Editing a nanobody against a bacterial PhnO-related protein

The target is a bacterial PhnO-related protein, or possibly one domain of it.

Target sequence: MQNFIVYGHCDKGIKFRPSDWTERLVNTHTTTQQSKQCVHVFNINGIKGIKVKTCLEETNLVLLNQILDFATSNNLVIKYIGRYDEKSD

Starting nanobody: DVQLVESGGGLVQAGGSLRLSCAASGFTYRDYLDYWGRQAPGKGREWVSGIFSKRGYKAYASSVKGRFTISRDNAKNTLYLQMNNLKPEDTALYYCARFDYGGYIRRYWGQGTQVTVSS

In silico complex, binder last:
Amino acid sequence: MQNFIVYGHCDKGIKFRPSDWTERLVNTHTTTQQSKQCVHVFNINGIKGIKVKTCLEETNLVLLNQILDFATSNNLVIKYIGRYDEKSD
Amino acid sequence: DVQLVESGGGLVQAGGSLRLSCAASGFTYRDYLDYWGRQAPGKGREWVSGIFSKRGYKAYASSVKGRFTISRDNAKNTLYLQMNNLKPEDTALYYCARFDYGGYIRRYWGQGTQVTVSS
């Protein structure tokens, strides 16, 4: 599994409602220090998203499944980032 | 063509056991997350158990922990759910699903197999 981001909009660009979807997914289930470092909520220019690191598969598989299920069920944009986050070319 | 096919459902008395199978075919990637979900009549879908392909890490919903066991036979490309000490509230359509992590994350569904637990 590579690191990925779930964006708070669909492939048509329409923002997902409710606006607190990231908090509802992450805060309910991330109570351990190990799993907290594997998932990051962000908000850039009104676009909320969740960055997911590969360590989540070991530390909280339940949350990983819930994020993927939510994103695919709501047609949210998912983008891999693992190959580019280490490069500065 | 990719396909997930469940089997092993049926009618069983409370306290009984069933073993569900999910045969996968047509998949080319080897990095995936397999899981079982269920849907009872009039209810939303419930995640039951998942297993990660490479590390074999497993997880269970609290309602089934200690009673259900997820496993996978890589040679047969088959996912299993051993269900013990079944209860009437376990009655549902059980389906397997796969998140495939190839070049694009995609979710695939089976059609489901009915499990009915009589009291």
């Amino acid at each position: 599994m590579q690191n990925f981001i779930v964006y708070g909009h669909c492939d048509k660009g329409i923002k997902f409602r409710p606006s607190d979807w990231t908090e509802r997914l992450v805060n309910t289930h991330t109570t351990t220090q190990q799993s907290k470092q594997c998932v990051h909520v962000f908000n850039i220019n009104g676009i909320k998203g969740i960055k997911v690191k590969t360590c989540l598969e070991e530390t909280n598989l339940v949350l990983l499944n819930q994020i993927l299920d939510f994103a695919t069920s709501n047609n949210l944009v998912i983008k891999y980032i693992g190959r580019y986050d280490e490069k500065s070319d | 063509d990719v396909q997930l096919v469940e089997s092993g459902g049926g009618l069983v008395q409370a306290g009984g056991s069933l073993r569900l199978s999910c045969a996968a075919s047509g998949f080319t990637y080897r990095d995936y997350l397999d899981y079982w979900g269920r849907q009872a009549p009039g209810k939303g879908r419930e995640w039951v158990s998942g297993i990660f392909s490479k590390r074999g890490y497993k997880a269970y919903a609290s309602s089934v922990k200690g009673r259900f066991t997820i496993s996978r036979d890589n040679a047969k490309n088959t996912l299993y759910l051993q269900m013990n000490n079944l209860k009437p509230e376990d009655t549902a359509l059980y389906y397997c699903a796969r998140f495939d992590y190839g070049g694009y994350i995609r979710r695939y569904w089976g059609q489901g197999t009915q499990v009915t637990v009589s009291s």

Every structure and outcome here is a computer prediction, and none is a lab measurement.

The first step is R107->L in the binder's CDR3, numbering each chain sequentially. The arginine lies against target D69, forms a salt bridge with it, and hydrogen-bonds to target T72 and S73. Per the model, binding moves downward relative to the starting design, which remains the incumbent, the best design so far. The variant cannot be placed reliably on the target, but leucine presumably suffers because it offers this polar patch neither charge nor side-chain hydrogen bonds.

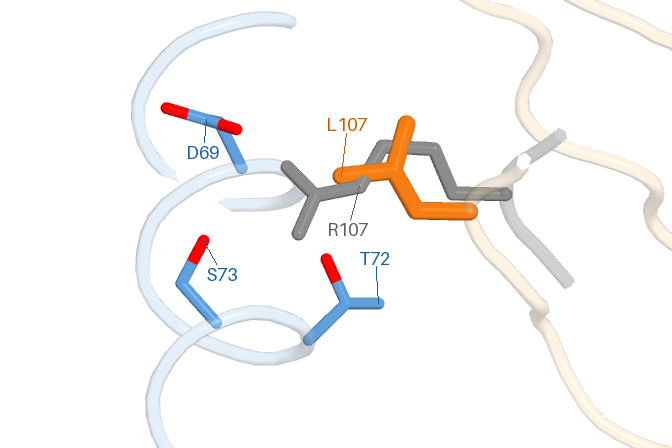
R107->L, with the old side chain in gray, the new one in orange, and target D69, T72 and S73 in blue. Only one of the repeated predictions is pictured each time, with dashes for its possible hydrogen bonds; the text counts only contacts that most of the models share.

K58->T changes a CDR2 lysine that only grazes target L61. For the binder carrying it, predicted association is favored over the incumbent, so T58 is carried forward. Threonine is just as marginal against target L61, and the contacts do not explain the gain.

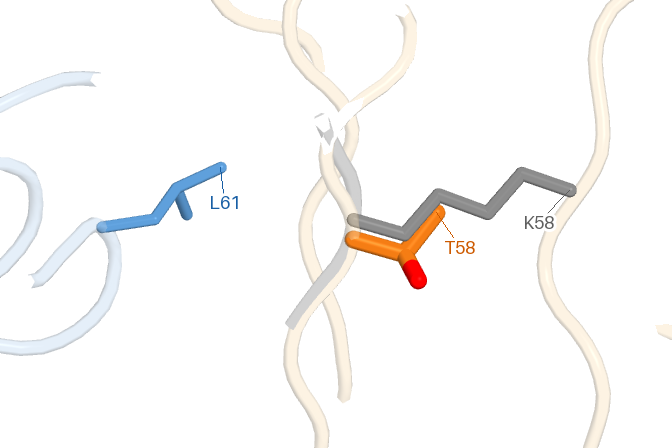
Binder edit K58->T beside target L61.

G103->R puts a long, positive side chain on a CDR3 glycine that brushes target Y80 and R83. Once it is introduced, the nanobody is predicted to bind much more tightly, and R103 joins T58 in the incumbent. The arginine merely skims target Y80, so direct contacts give no explanation. Replacing glycine may steady the loop, or the charge may attract nearby target E86.

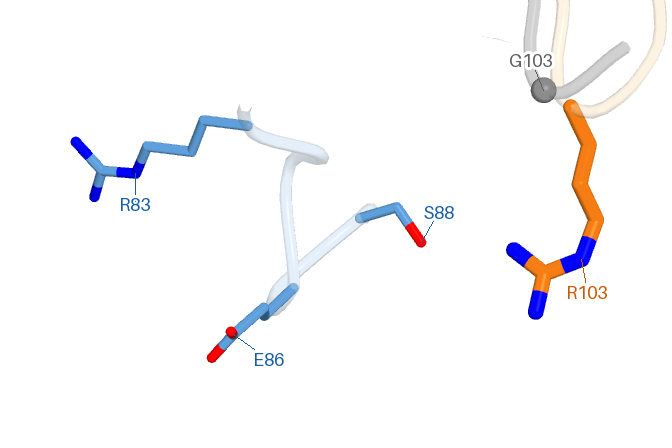
G103->R with target R83, E86 and S88.

L33->V shortens a CDR1 leucine that rests against L61, L64 and N65 on a target helix. Modelled binding falls far below the incumbent's. Valine reaches only target L61, while binder Y35 loses its packing with target N65 and binder F52 with target M1. Leucine's reach probably fills this space and helps seat its neighbors.

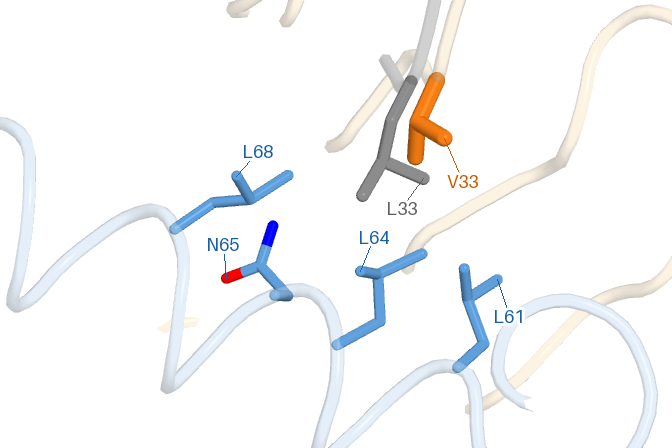
L33->V with target L61, L64, N65 and L68.

I51->L moves the branch point of a CDR2 side chain that hardly meets target L61. The variant's computed association is on par with the incumbent, which keeps I51. Leucine has equally little contact, suggesting that the target scarcely senses the difference.

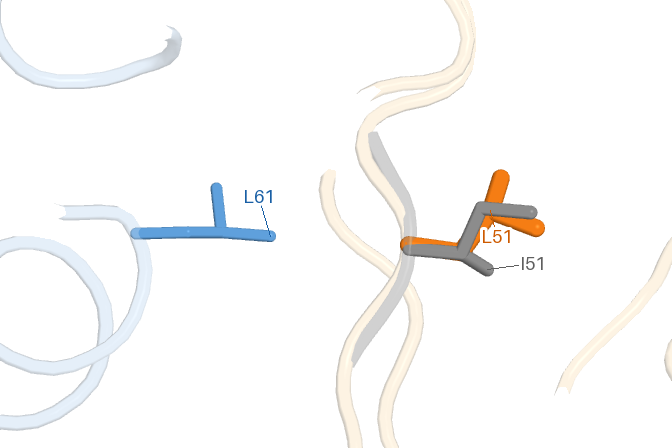
I51->L beside target L61.

Y35->F removes the hydroxyl from a CDR1 ring lying against target N65. With this edit, the nanobody becomes a weaker predicted binder than the incumbent. The ring still meets N65, but binder R107 no longer packs against target D69. The hydroxyl may help organize this polar part of the interface.

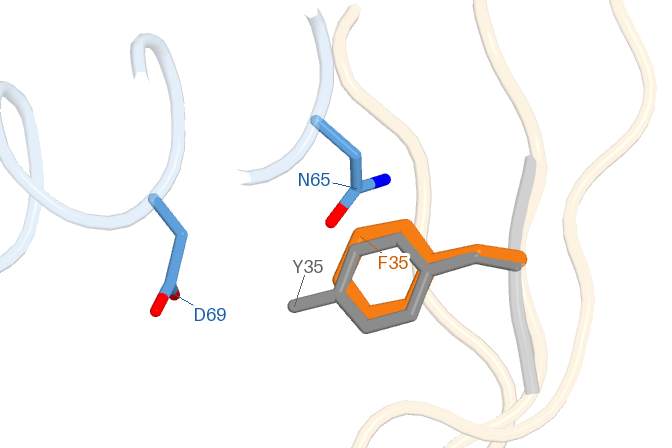
Y35->F with target N65 and D69.

G50->M adds a flexible, hydrophobic side chain in CDR2, where glycine makes only faint contact with target L61. In the model, binding moves downward from the incumbent. Methionine settles against target L61, V62 and N65, and binder Y101 gains a backbone hydrogen bond to target Y80. However, binder Y35 and framework W47 both lose their packing with target N65, so the added bulk seems to displace better contacts than it makes.

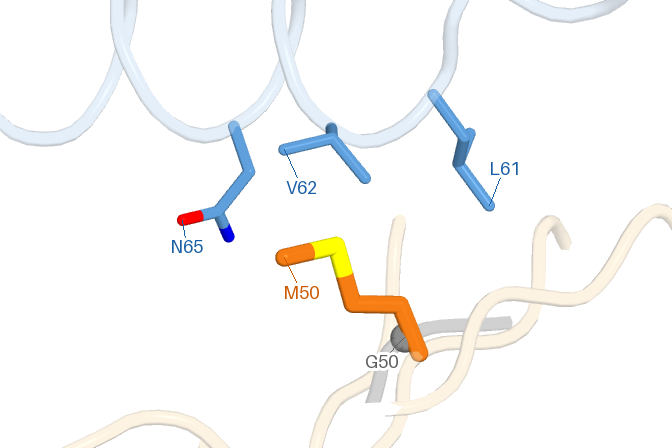
G50->M with target L61, V62 and N65.

G102->E replaces a CDR3 glycine whose backbone hydrogen-bonds to Y80, on a target strand. Predicted association is strongly disfavored relative to the incumbent. Glutamate loses that bond and only grazes Y80. Binder Y101 gains a backbone bond to Y80, but binder D31 loses its hydrogen bond to the backbone of target M1. A side chain here may force the loop to meet the strand differently.

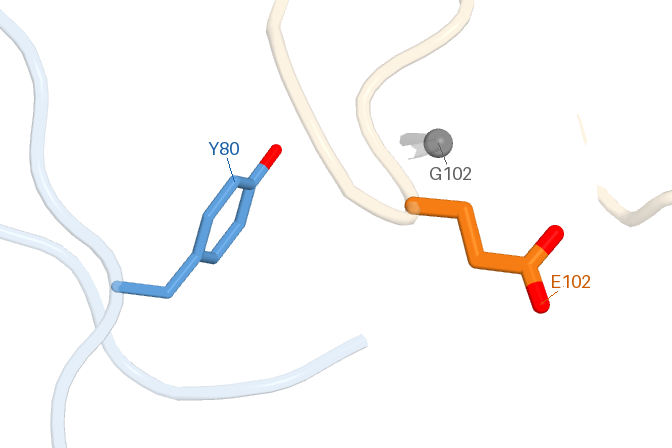
G102->E beside target Y80.

Y101->D exchanges a CDR3 ring, nestled against target M1 and L68, for a short acid. Once it is in, the binder is expected to be far weaker than the incumbent. Aspartate keeps contact with M1 but not L68, and binder D31 again loses its bond to target M1. A carboxylate is probably poor cover for the hydrophobic surface under the ring.

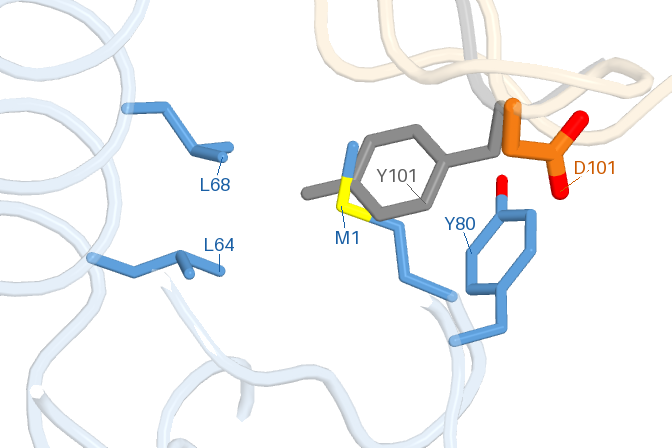
Y101->D with target M1, L64, L68 and Y80.

R107->L comes up again, now alongside T58 and R103, replacing the arginine that engages target D69, T72 and S73. Computed binding moves sharply downward from the incumbent. Again no dependable bound arrangement emerges. The gains elsewhere apparently cannot stand in for this salt bridge and its neighboring hydrogen bonds.

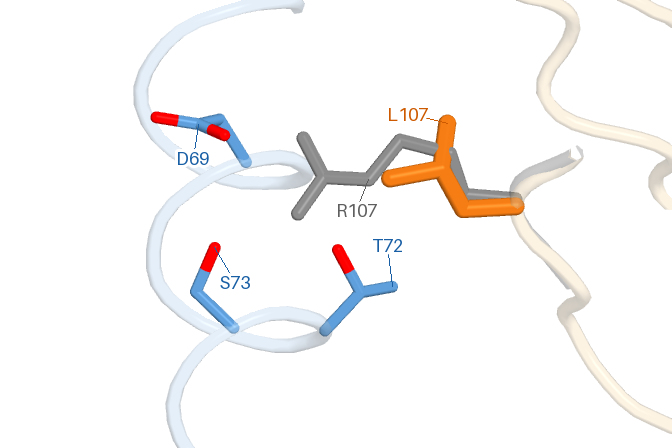
R107->L laid onto the earlier design's pose, with target D69, T72 and S73.

F99->M swaps a CDR3 ring that lies across target L68, D69 and T72 for a flexible chain. For this variant, modelled association is heavily disfavored against the incumbent. Its placement is too uncertain to read contacts from. Both residues are hydrophobic, so the ring's broad, rigid face is probably what matters.

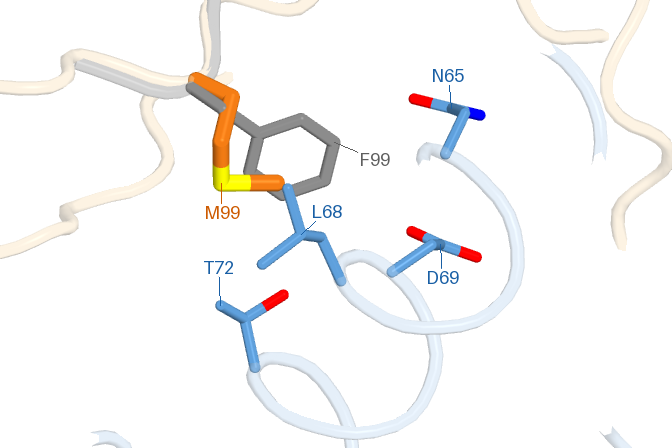
F99->M with target N65, L68, D69 and T72.

R103->K keeps the positive charge at a position where arginine just brushes target Y80. With lysine, the binder is predicted to be neither tighter nor weaker than the incumbent, and R103 stays. Contact with Y80 remains slight. That fits a benefit from either charge or reduced loop flexibility, with no special need for arginine's guanidinium group.

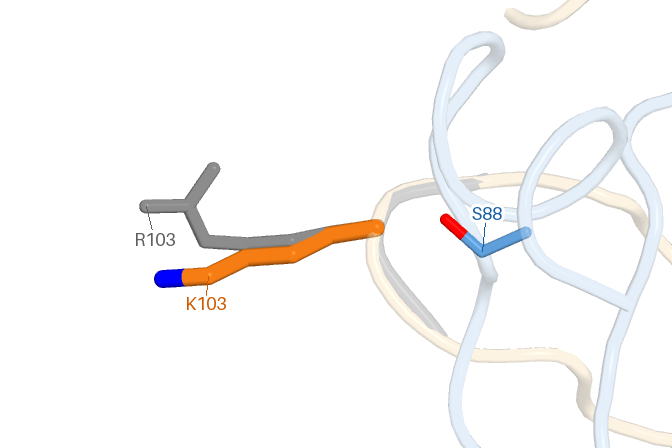
R103->K beside target S88.

G102->Y places an aromatic ring on the glycine that bonds through its backbone to target Y80. Per the model, binding drops steeply relative to the incumbent. Tyrosine scarcely contacts Y80, and the backbone bond passes to binder Y101. Since a neutral ring fares like glutamate, charge alone is unlikely to be the problem.

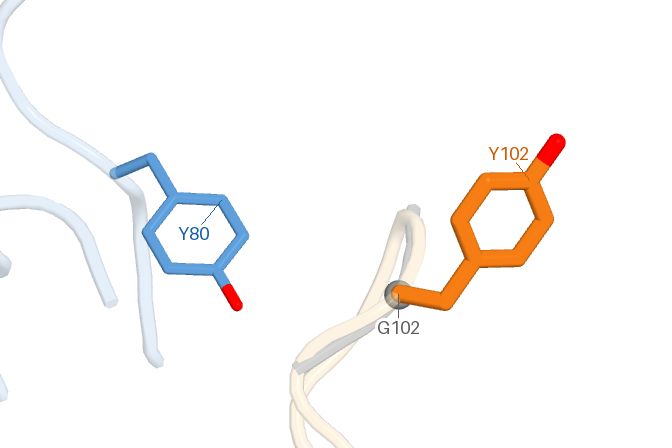
G102->Y beside target Y80.

G102->N tries a smaller, polar residue at the same backbone contact with target Y80. Association is computed to be much less favorable than the incumbent's. Yet asparagine keeps the hydrogen bond, and binder Y101 adds its own to Y80, so the contacts do not account for the loss. Taken together, the replacements suggest that the loop needs glycine's small size or unusual backbone freedom.

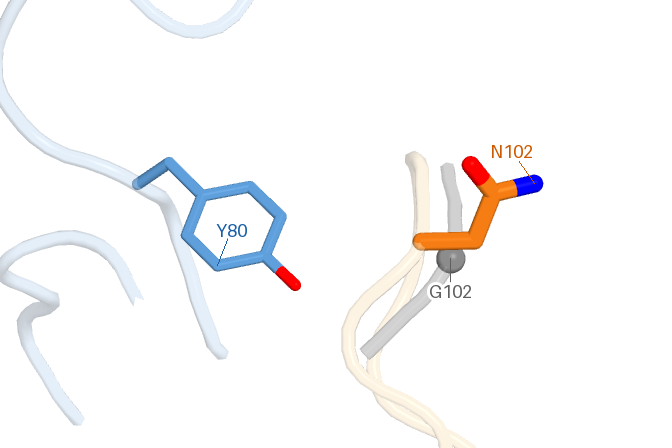
G102->N beside target Y80.

L33->K puts a charge where leucine meets target L61, L64 and N65. The edit makes the nanobody a far weaker predicted binder than the incumbent. Lysine retains only L64, and binder F52 loses target M1, although binder Y101 gains the backbone bond to target Y80. As with valine, the likely cost is incomplete packing against the helix, perhaps compounded by a partly buried charge.

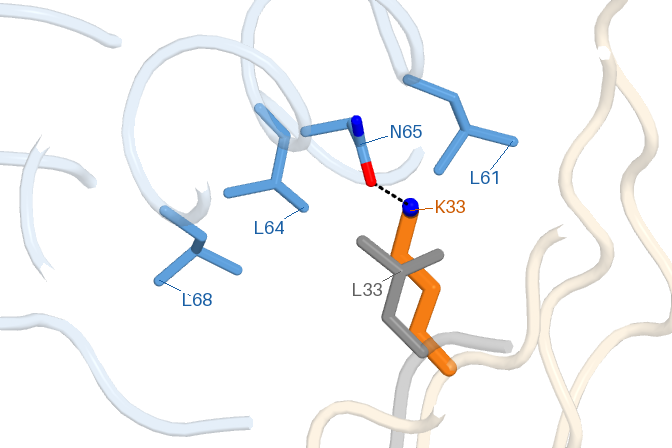
L33->K with target L61, L64, N65 and L68.

I105->W enlarges a CDR3 residue tucked among target F4, L68, I78 and Y80. Predicted binding moves far downward from the incumbent. The model finds no trustworthy way to seat this variant. The hydrophobic pocket between helix and strands plausibly has room for isoleucine but not for an indole ring.

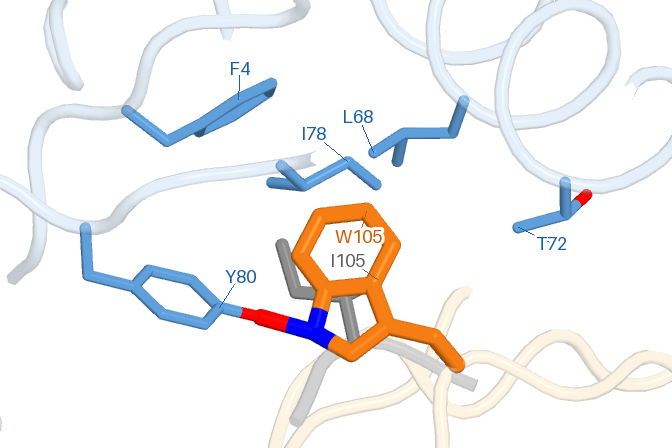
I105->W with target F4, L68, T72, I78 and Y80.

Y104->F takes the hydroxyl off a CDR3 tyrosine in glancing contact with target Y80. Expected association is level with the incumbent, so Y104 remains. Phenylalanine is similarly peripheral, which suggests that this hydroxyl contributes little. Binder Y101 gains its backbone bond to target Y80, to no evident benefit.

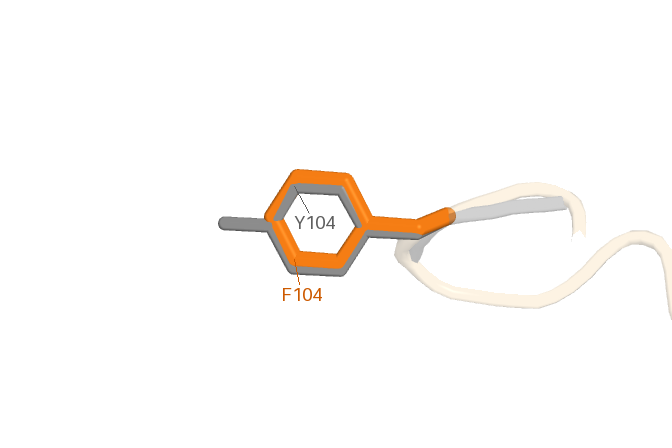
Y104->F, with no target residue close enough to draw.

Y57->S trims a binder CDR2 tyrosine that leans on target E57 and E58 and hydrogen-bonds to the latter. Once serine is introduced, the modelled binder is neither tighter nor weaker, and the incumbent keeps Y57. Serine only skims target E57, E58 and L61. The lost contacts seem to be worth little, perhaps because water serves those glutamates equally well.

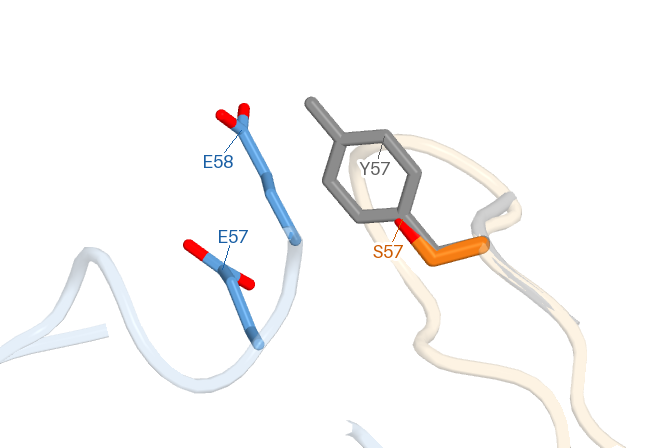
Binder edit Y57->S with target E57 and E58.

R55->G removes a CDR2 arginine that forms salt bridges with target E57 and E58 in the starting design but has no consistent target contact in the incumbent. Per the model, binding moves upward, and this variant becomes the incumbent. Glycine has no consistent contact either, leaving the gain unexplained by contacts. It may let the CDR2 loop turn more comfortably.

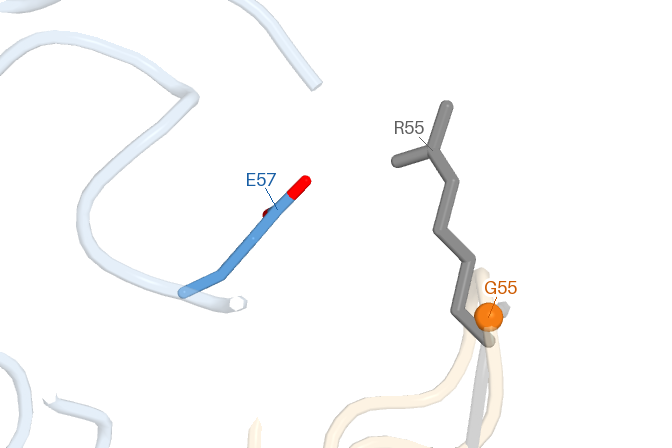
R55->G beside target E57.

The best design overall carries K58->T, G103->R and R55->G. It is predicted to bind far better than the start, and its interface is modelled with confidence.

Final nanobody: DVQLVESGGGLVQAGGSLRLSCAASGFTYRDYLDYWGRQAPGKGREWVSGIFSKGGYTAYASSVKGRFTISRDNAKNTLYLQMNNLKPEDTALYYCARFDYGRYIRRYWGQGTQVTVSS

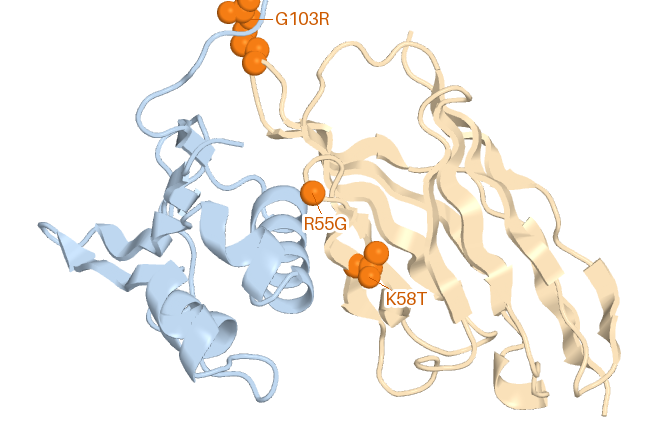
The final complex, with the target in pale blue, the binder in pale orange, and side chains that differ from the start as orange spheres.

Against this target, the predictions favor a binder that covers the helical surface from L61 to S73 and reaches the strand at Y80. Shape appears to matter as much as hydrophobicity. On the binder, that means leucine at 33 against target L61, L64 and N65, aromatic rings at 99 and 101 around target L68, and a compact isoleucine at 105 among target F4, L68, I78 and Y80. For the polar contacts, they favor arginine at 107 facing target D69, T72 and S73, tyrosine at 35 by target N65, and glycine at 102 against target Y80. Glycine at 50 seems to leave room for binder Y35 and W47.

The predicted gains lie at binder positions with little direct contact: threonine at 58, glycine at 55, and arginine or lysine at 103. Binder positions 51, 57 and 104 tolerate the replacements tried. The predictions argue against adding side chains at 50 or 102, enlarging 105, shortening 33, putting charge at 33 or 101, and giving up the hydroxyl at 35, the ring at 99 or the arginine at 107.